# A Nanobody Against a Bacillales DUF4288 Protein

A valine in a strand of the target offered its backbone for a hydrogen bond with the backbone of the binder. Around it lay nonpolar side chains and acidic helix surfaces. The target was a DUF4288 domain-containing protein from Bacillales, and the binder a 120-residue nanobody. Every structure and binding effect described here was predicted by computation, not measured.

Target sequence: MKFYYEFRENEYYALVVVSVEDNDLYTKSHVKAAELYLECVGGESVAGILEEAHPILITEELAFLRVAQDKSAHDICVGDLLKQFQASTDVVLLIDGSLL

Starting nanobody: QVQLQESGGGLVQPGGSLRLSCAASGFTFSAVFMSWVRQAPGEGREWVSSIDPKSGDGFYAKSVKGRFTIARDNVKNTLYLLMDSLKSDDTAVYYCAKLLSFMPRHIFSWGQGTQVTVSS

Numbering runs sequentially along each chain and follows no antibody scheme. At the start, the binder's CDR3 loop lay against that valine, V92, and its neighbours, while CDR1 and CDR2 met the adjacent target V91. Each mutant was made from, and compared with, the best design so far.

## CDR3 between strand and helices

The first mutant, carrying L100→T and R105→N in CDR3, was predicted to bind far less tightly than the start. Binder L100 had rested on target I95 and L99, while R105 had hydrogen-bonded to target S72 and formed a salt bridge with D75. No reliable pose emerged, and this mutant alone could not separate the swaps.

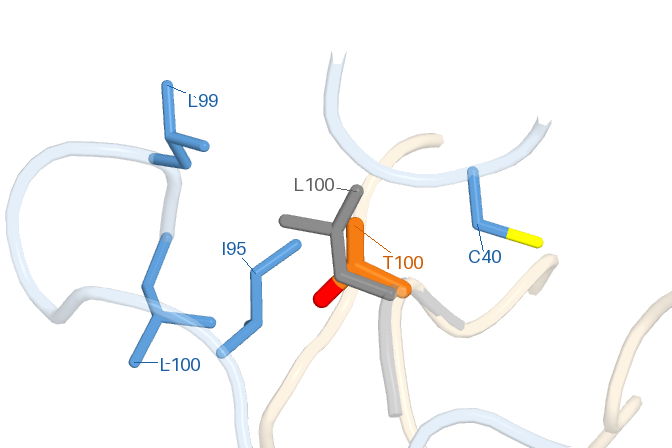
The L100→T swap beside target C40, I95, L99 and L100, with the old side chain gray, the new one orange and target residues blue. Here and below, any dashes link polar atoms that lie close in one sampled model; some don't hold up in repeat predictions, and the text doesn't count them.

In the model, D57→S in CDR2 with M103→N in CDR3 appeared to leave the binder much worse at binding. D57 had only grazed target Q84 and A87, whereas M103 had nestled among target V67, D70, S72, A73 and L94. A short polar amide plausibly suited that recess poorly, although the pose was uncertain and neither swap was isolated.

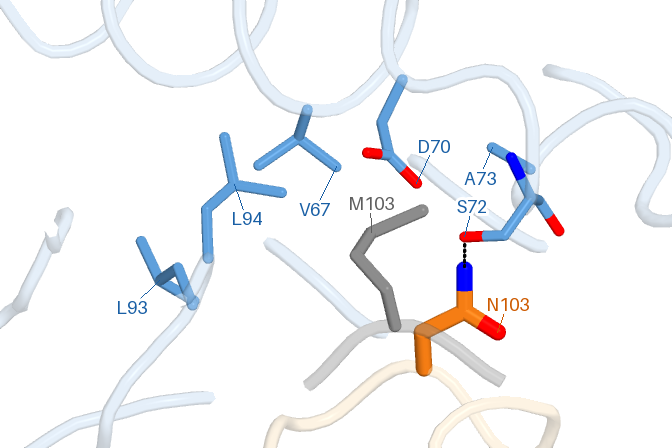
The M103→N swap among target V67, D70, S72, A73 and L94.

For L100→T alone, the predicted binding outlook was strongly negative, and again the binder could not be placed with confidence. Threonine is shorter and more polar than leucine, so it probably could not cover target I95 and L99. This swap was sufficient to produce a loss like that of the first mutant.

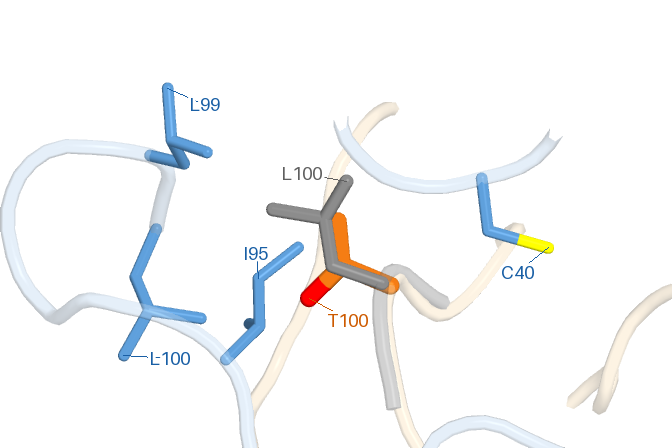
The L100→T swap near target C40, I95, L99 and L100.

## CDR1 and the rim of the site

Computationally, the binder carrying T28→N in CDR1 and S55→Q in CDR2 bound comparably to the start. T28 had brushed target E39, and S55 target Q84, but neither replacement kept a steady contact. Binder D52 also lost its hydrogen bond to target S88, at no evident net cost. These peripheral swaps were not carried forward.

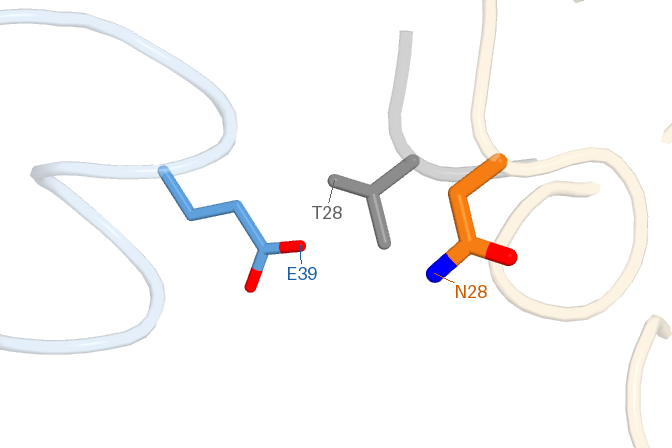
The T28→N swap near target E39.

The CDR1 mutant with A31→N and V32→Y was expected to bind far more tightly than the start. A31 had scarcely reached target E39 and C40, and V32 had lacked a steady partner. Now N31 hydrogen-bonded to E39, while Y32 bonded to the E39 backbone and leaned on C40. Longer side chains with polar tips seemed to engage this helix, though the credit belonged to the pair. Both entered the best design so far.

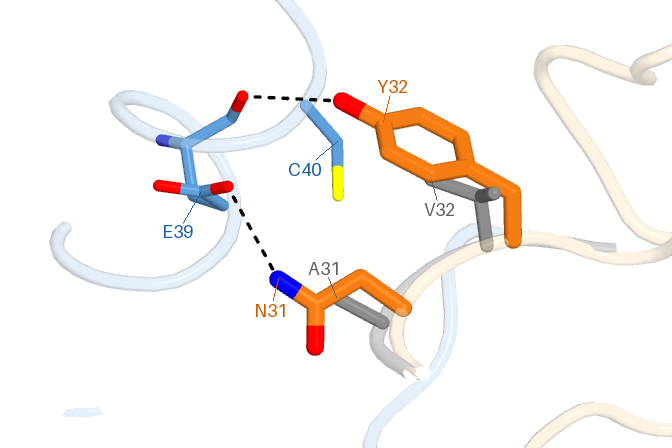
The A31→N and V32→Y swaps beside target E39 and C40.

## The middle of CDR3

On this background, R105→N appeared to leave the modelled binder no better or worse at binding. Arginine's salt bridge to target D75 disappeared, while asparagine hydrogen-bonded to target S72, and binder P104 shifted from target D75 to I76. The salt bridge seemed worth little, as often happens where water competes for the charges. Arginine stayed.

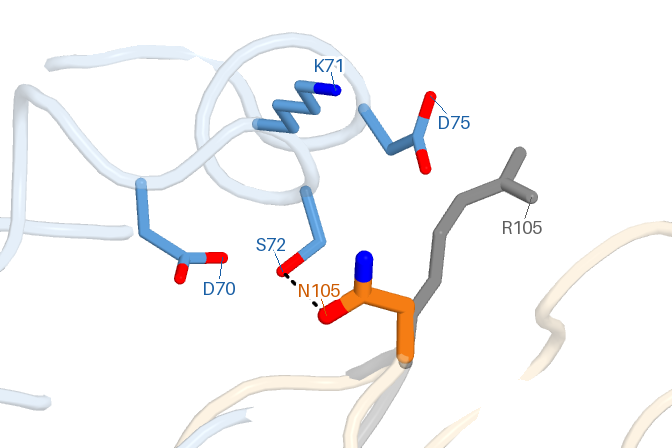
The R105→N swap with target D70, K71, S72 and D75.

The computed outlook for P104→N was sharply unfavorable. Proline had sat against target S72 and D75, but asparagine lay by target L94, I95 and L100, bonding to the I95 backbone. Binder K62 gained contacts with target H74 and D75, while CDR1 lost its hydrogen bonds to target E39. Such distant changes suggested that the rigid proline had helped set the loop's shape, and with it the whole pose.

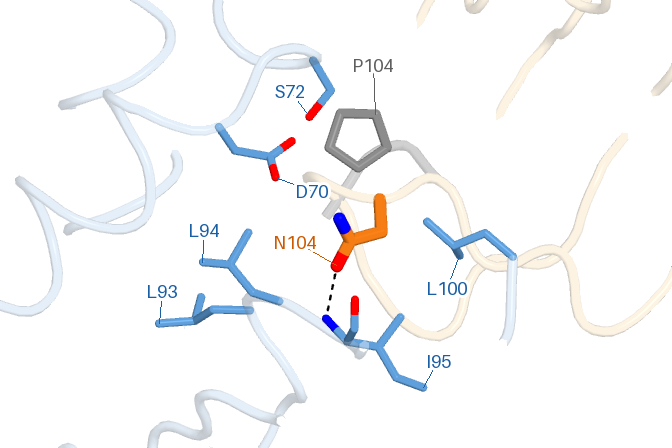
The P104→N swap, with the old binder laid onto the new pose, near target S72, L94, I95 and L100.

By computation, the binder carrying F102→L bound much more favorably than the best design so far. Phenylalanine had touched target V67, L81, Q84, F85 and L93. Leucine kept Q84, L93 and the backbone hydrogen bond to target V92, and binder M103 now reached target L81. The smaller side chain may have relieved crowding and let its neighbour settle, so wider contact had not meant a better fit. L102 was carried forward.

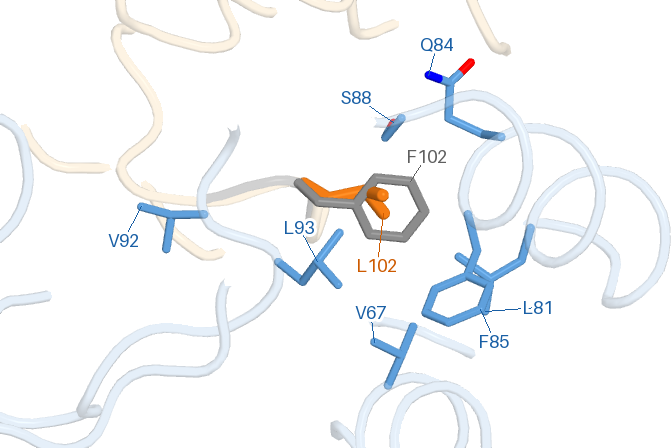
The F102→L swap among target V67, L81, Q84, F85, V92 and L93.

## Rings in CDR1 and CDR2

The Y32→W mutant was predicted to hold the target far less tightly than the best design so far. Tryptophan still lay against target C40, but tyrosine's hydrogen bond to the target E39 backbone was gone, and binder S101 lost touch with target I95. Aromatic bulk alone seemed insufficient here, with tyrosine's slimmer ring and hydroxyl the likelier match.

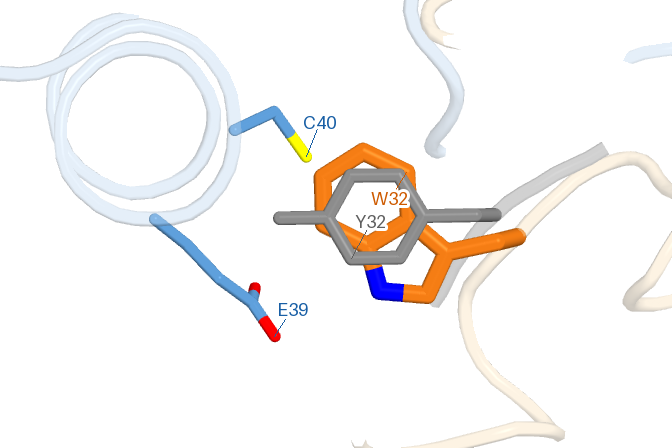
The Y32→W swap beside target E39 and C40.

In the model, P53→F in CDR2 left the binder far worse at binding. Proline had rested on target V91, and the mutant gave no dependable pose. A large phenyl ring may have lacked room against the strand, or the loop may have needed proline's restricted backbone.

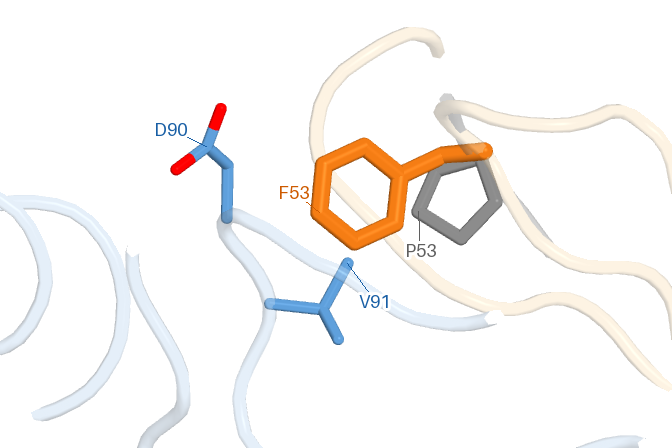
The P53→F swap, with the mutant laid onto the earlier design's pose, near target D90 and V91.

Pairing F33→H in CDR1 with L100→P in CDR3 made the predicted outlook strongly negative. F33 had covered target V91, and binder L100 had covered target I95 and L99. Histidine is more polar than phenylalanine, and proline both shortens a side chain and constrains the backbone. Either could have spoiled a nonpolar contact, but no trustworthy structure was available to show how.

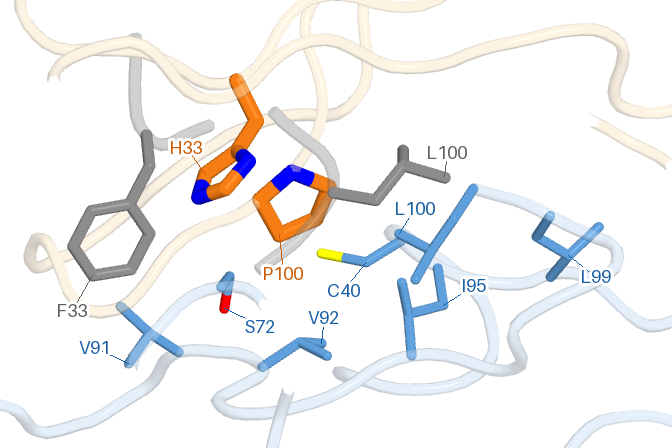
The L100→P and F33→H swaps with target C40, V91, V92, I95 and L99.

## The nonpolar face of CDR3

Computationally, the binder carrying L102→Y bound very unfavorably beside the best design so far. Leucine had fitted against target Q84 and L93 while pairing with the V92 backbone, whereas tyrosine yielded no settled pose. Together with the phenylalanine result, this suggested a space too tight for an aromatic ring to sit comfortably, and still less suited to an added hydroxyl.

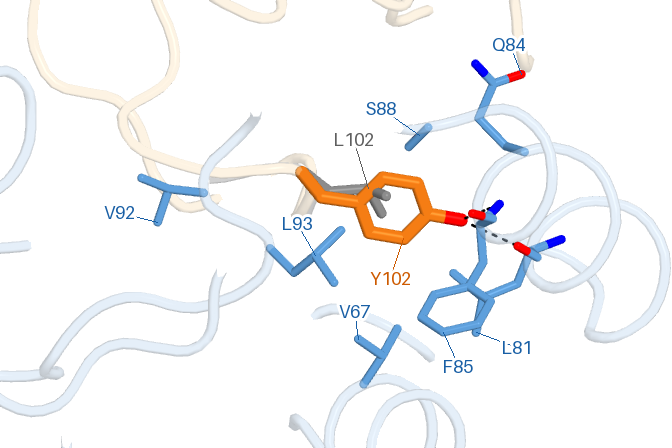
The L102→Y swap among target V67, L81, Q84, F85, V92 and L93.

The M103→G mutant was expected to bind far more weakly. Methionine had filled the space bounded by target V67, D70, A73, L81 and L94, and without it the binder could not be reliably positioned. Glycine presumably left a cavity and loosened the loop. Here the loss could be assigned to position 103 alone.

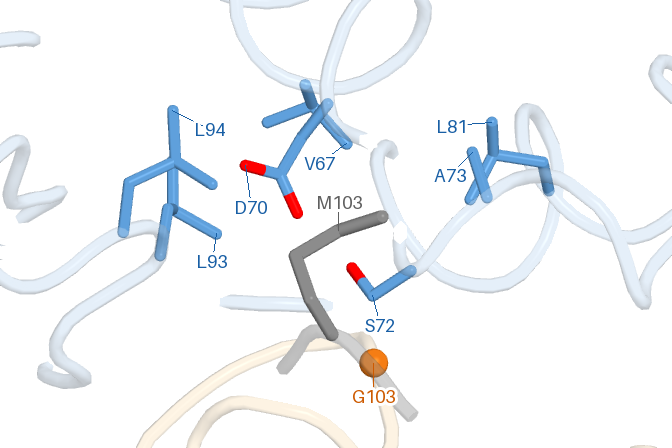
The M103→G swap among target V67, D70, A73, L81 and L94.

As modelled, L100→F made the binder worse at binding, though the loss was less severe than with threonine. The ring kept target I95 and L99 and also reached the target's own L100. Nearby, however, binder S101, R105 and H106 lost packing against target I95, D75 and D70, respectively. Nonpolar character apparently preserved the local contact, while extra bulk disturbed the rest of the loop.

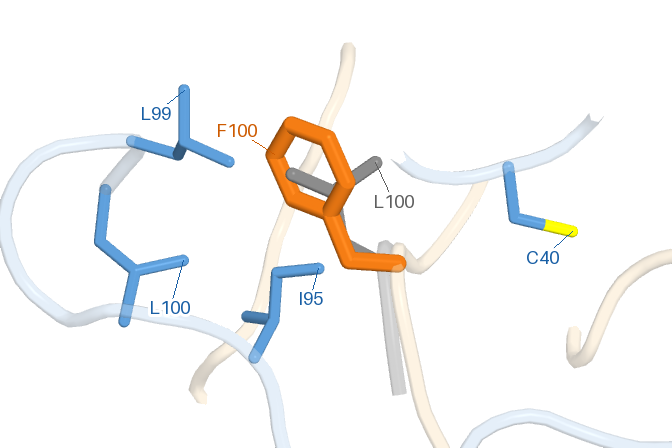
The L100→F swap beside target C40, I95, L99 and L100.

For M103→L with I107→A, both in CDR3, the computed outlook was much poorer. Leucine touched target D70, S72, A73 and L94 but missed V67 and L81, and alanine gave up I107's faint contact with target L100. Binder S101 also lost its hydrogen bond to the target L93 backbone. Branched leucine may have lacked methionine's reach, although I107→A could have contributed.

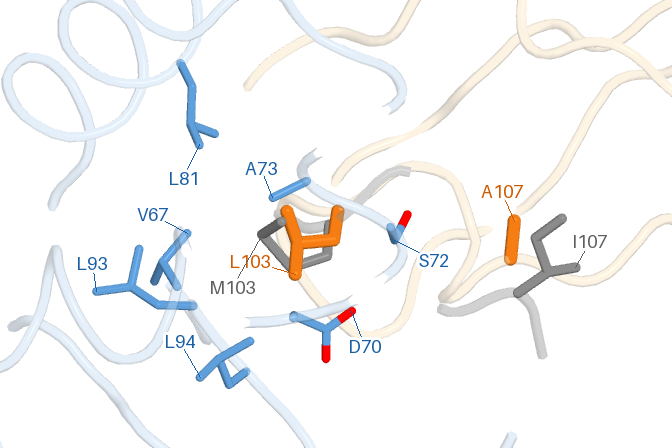
The M103→L and I107→A swaps with target V67, D70, S72, A73, L81 and L94.

## The target surface from S72 to S88

By computation, the binder carrying F59→G in CDR2 bound far less favorably than the best design so far. The phenyl ring had lain across target I76 and Q84, which glycine hardly reached, and binder D52 lost its hydrogen bond to Q84. The ring probably both covered target surface and steadied the polar contact next to it.

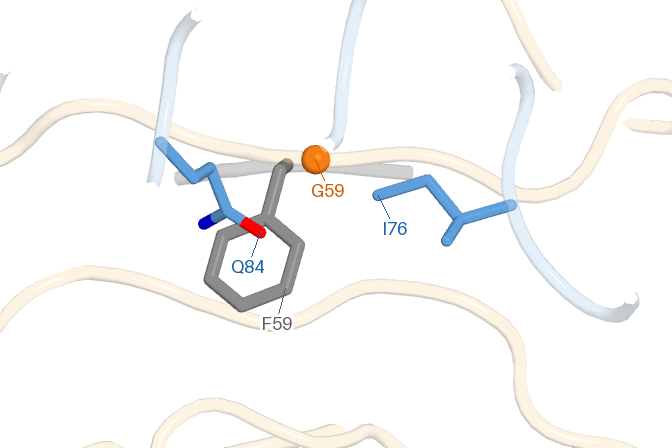
The F59→G swap beside target I76 and Q84.

The mutant combining D52→N in CDR2 with M103→W in CDR3 was predicted to bind much less tightly. N52 preserved the hydrogen bonds to target Q84 and S88. Tryptophan gained target S72 and I76 but left L94, and binder S101 lost its bond to the target L93 backbone. Binder W47 and L100 also parted from target D75 and L99, respectively. The bulky indole may have pried CDR3 from the strand, but the swaps were not tested apart.

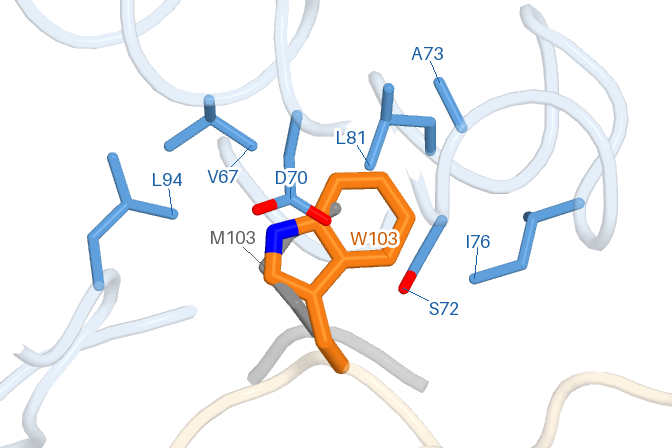
The M103→W swap among target V67, D70, S72, A73, I76, L81 and L94.

In the model, R105→G in CDR3 appeared to leave the binder better at binding. Arginine's packing against target S72 and D75 vanished along with its salt bridge, and glycine hydrogen-bonded to S72 through its backbone. As the neutral asparagine result had suggested, the charge seemed dispensable, and glycine's flexibility may have let the loop turn more comfortably. The swap was kept.

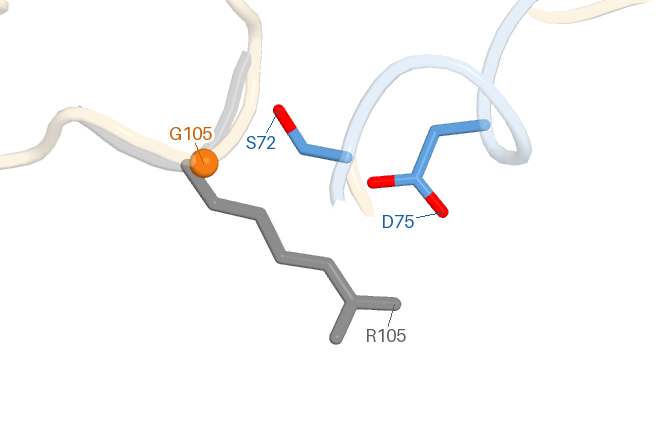
The R105→G swap beside target S72 and D75.

## The interface as a whole

The best design overall carried A31→N, V32→Y, F102→L and R105→G. It was predicted to bind far better than the start, and its interface was modelled with confidence.

Final nanobody: QVQLQESGGGLVQPGGSLRLSCAASGFTFSNYFMSWVRQAPGEGREWVSSIDPKSGDGFYAKSVKGRFTIARDNVKNTLYLLMDSLKSDDTAVYYCAKLLSLMPGHIFSWGQGTQVTVSS

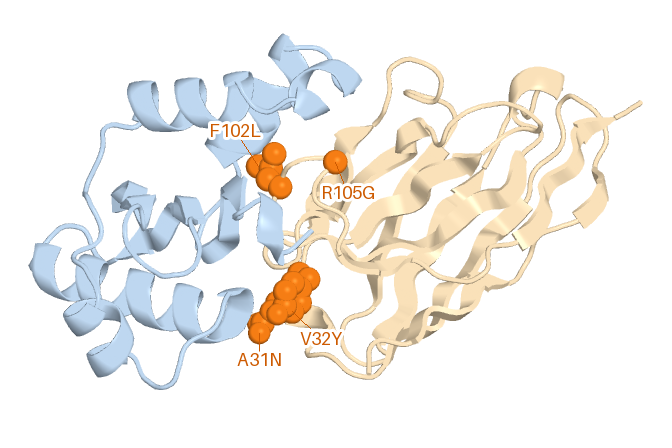
The whole final complex, with the target pale blue, the binder pale orange and side chains that differ from the start as orange spheres.

The predictions favored a CDR3 held to the target strand by hydrogen bonds from binder S101 and L102 to the backbone of target L93 and V92. Around those bonds they preferred closely sized nonpolar side chains: leucine at binder positions 100 and 102, long unbranched methionine at 103 and proline at 104. At 105, glycine outdid a salt-bridging arginine.

Outside CDR3, they favored binder P53 against target V91, binder F59 over target I76 and Q84, and the N31 and Y32 pair near the target helix bearing E39 and C40. That pair's hydrogen bonds to E39 were absent from the final model, so the source of its advantage remained uncertain.

The changes to avoid, by these predictions, were short or polar residues at binder positions 100 and 103, aromatic rings at 53, 100 and 102 and probably 103, tryptophan at 32, and removal of the rings at 59 and 104. The modelled target preferred side chains that fitted the available space to those that merely touched more of it.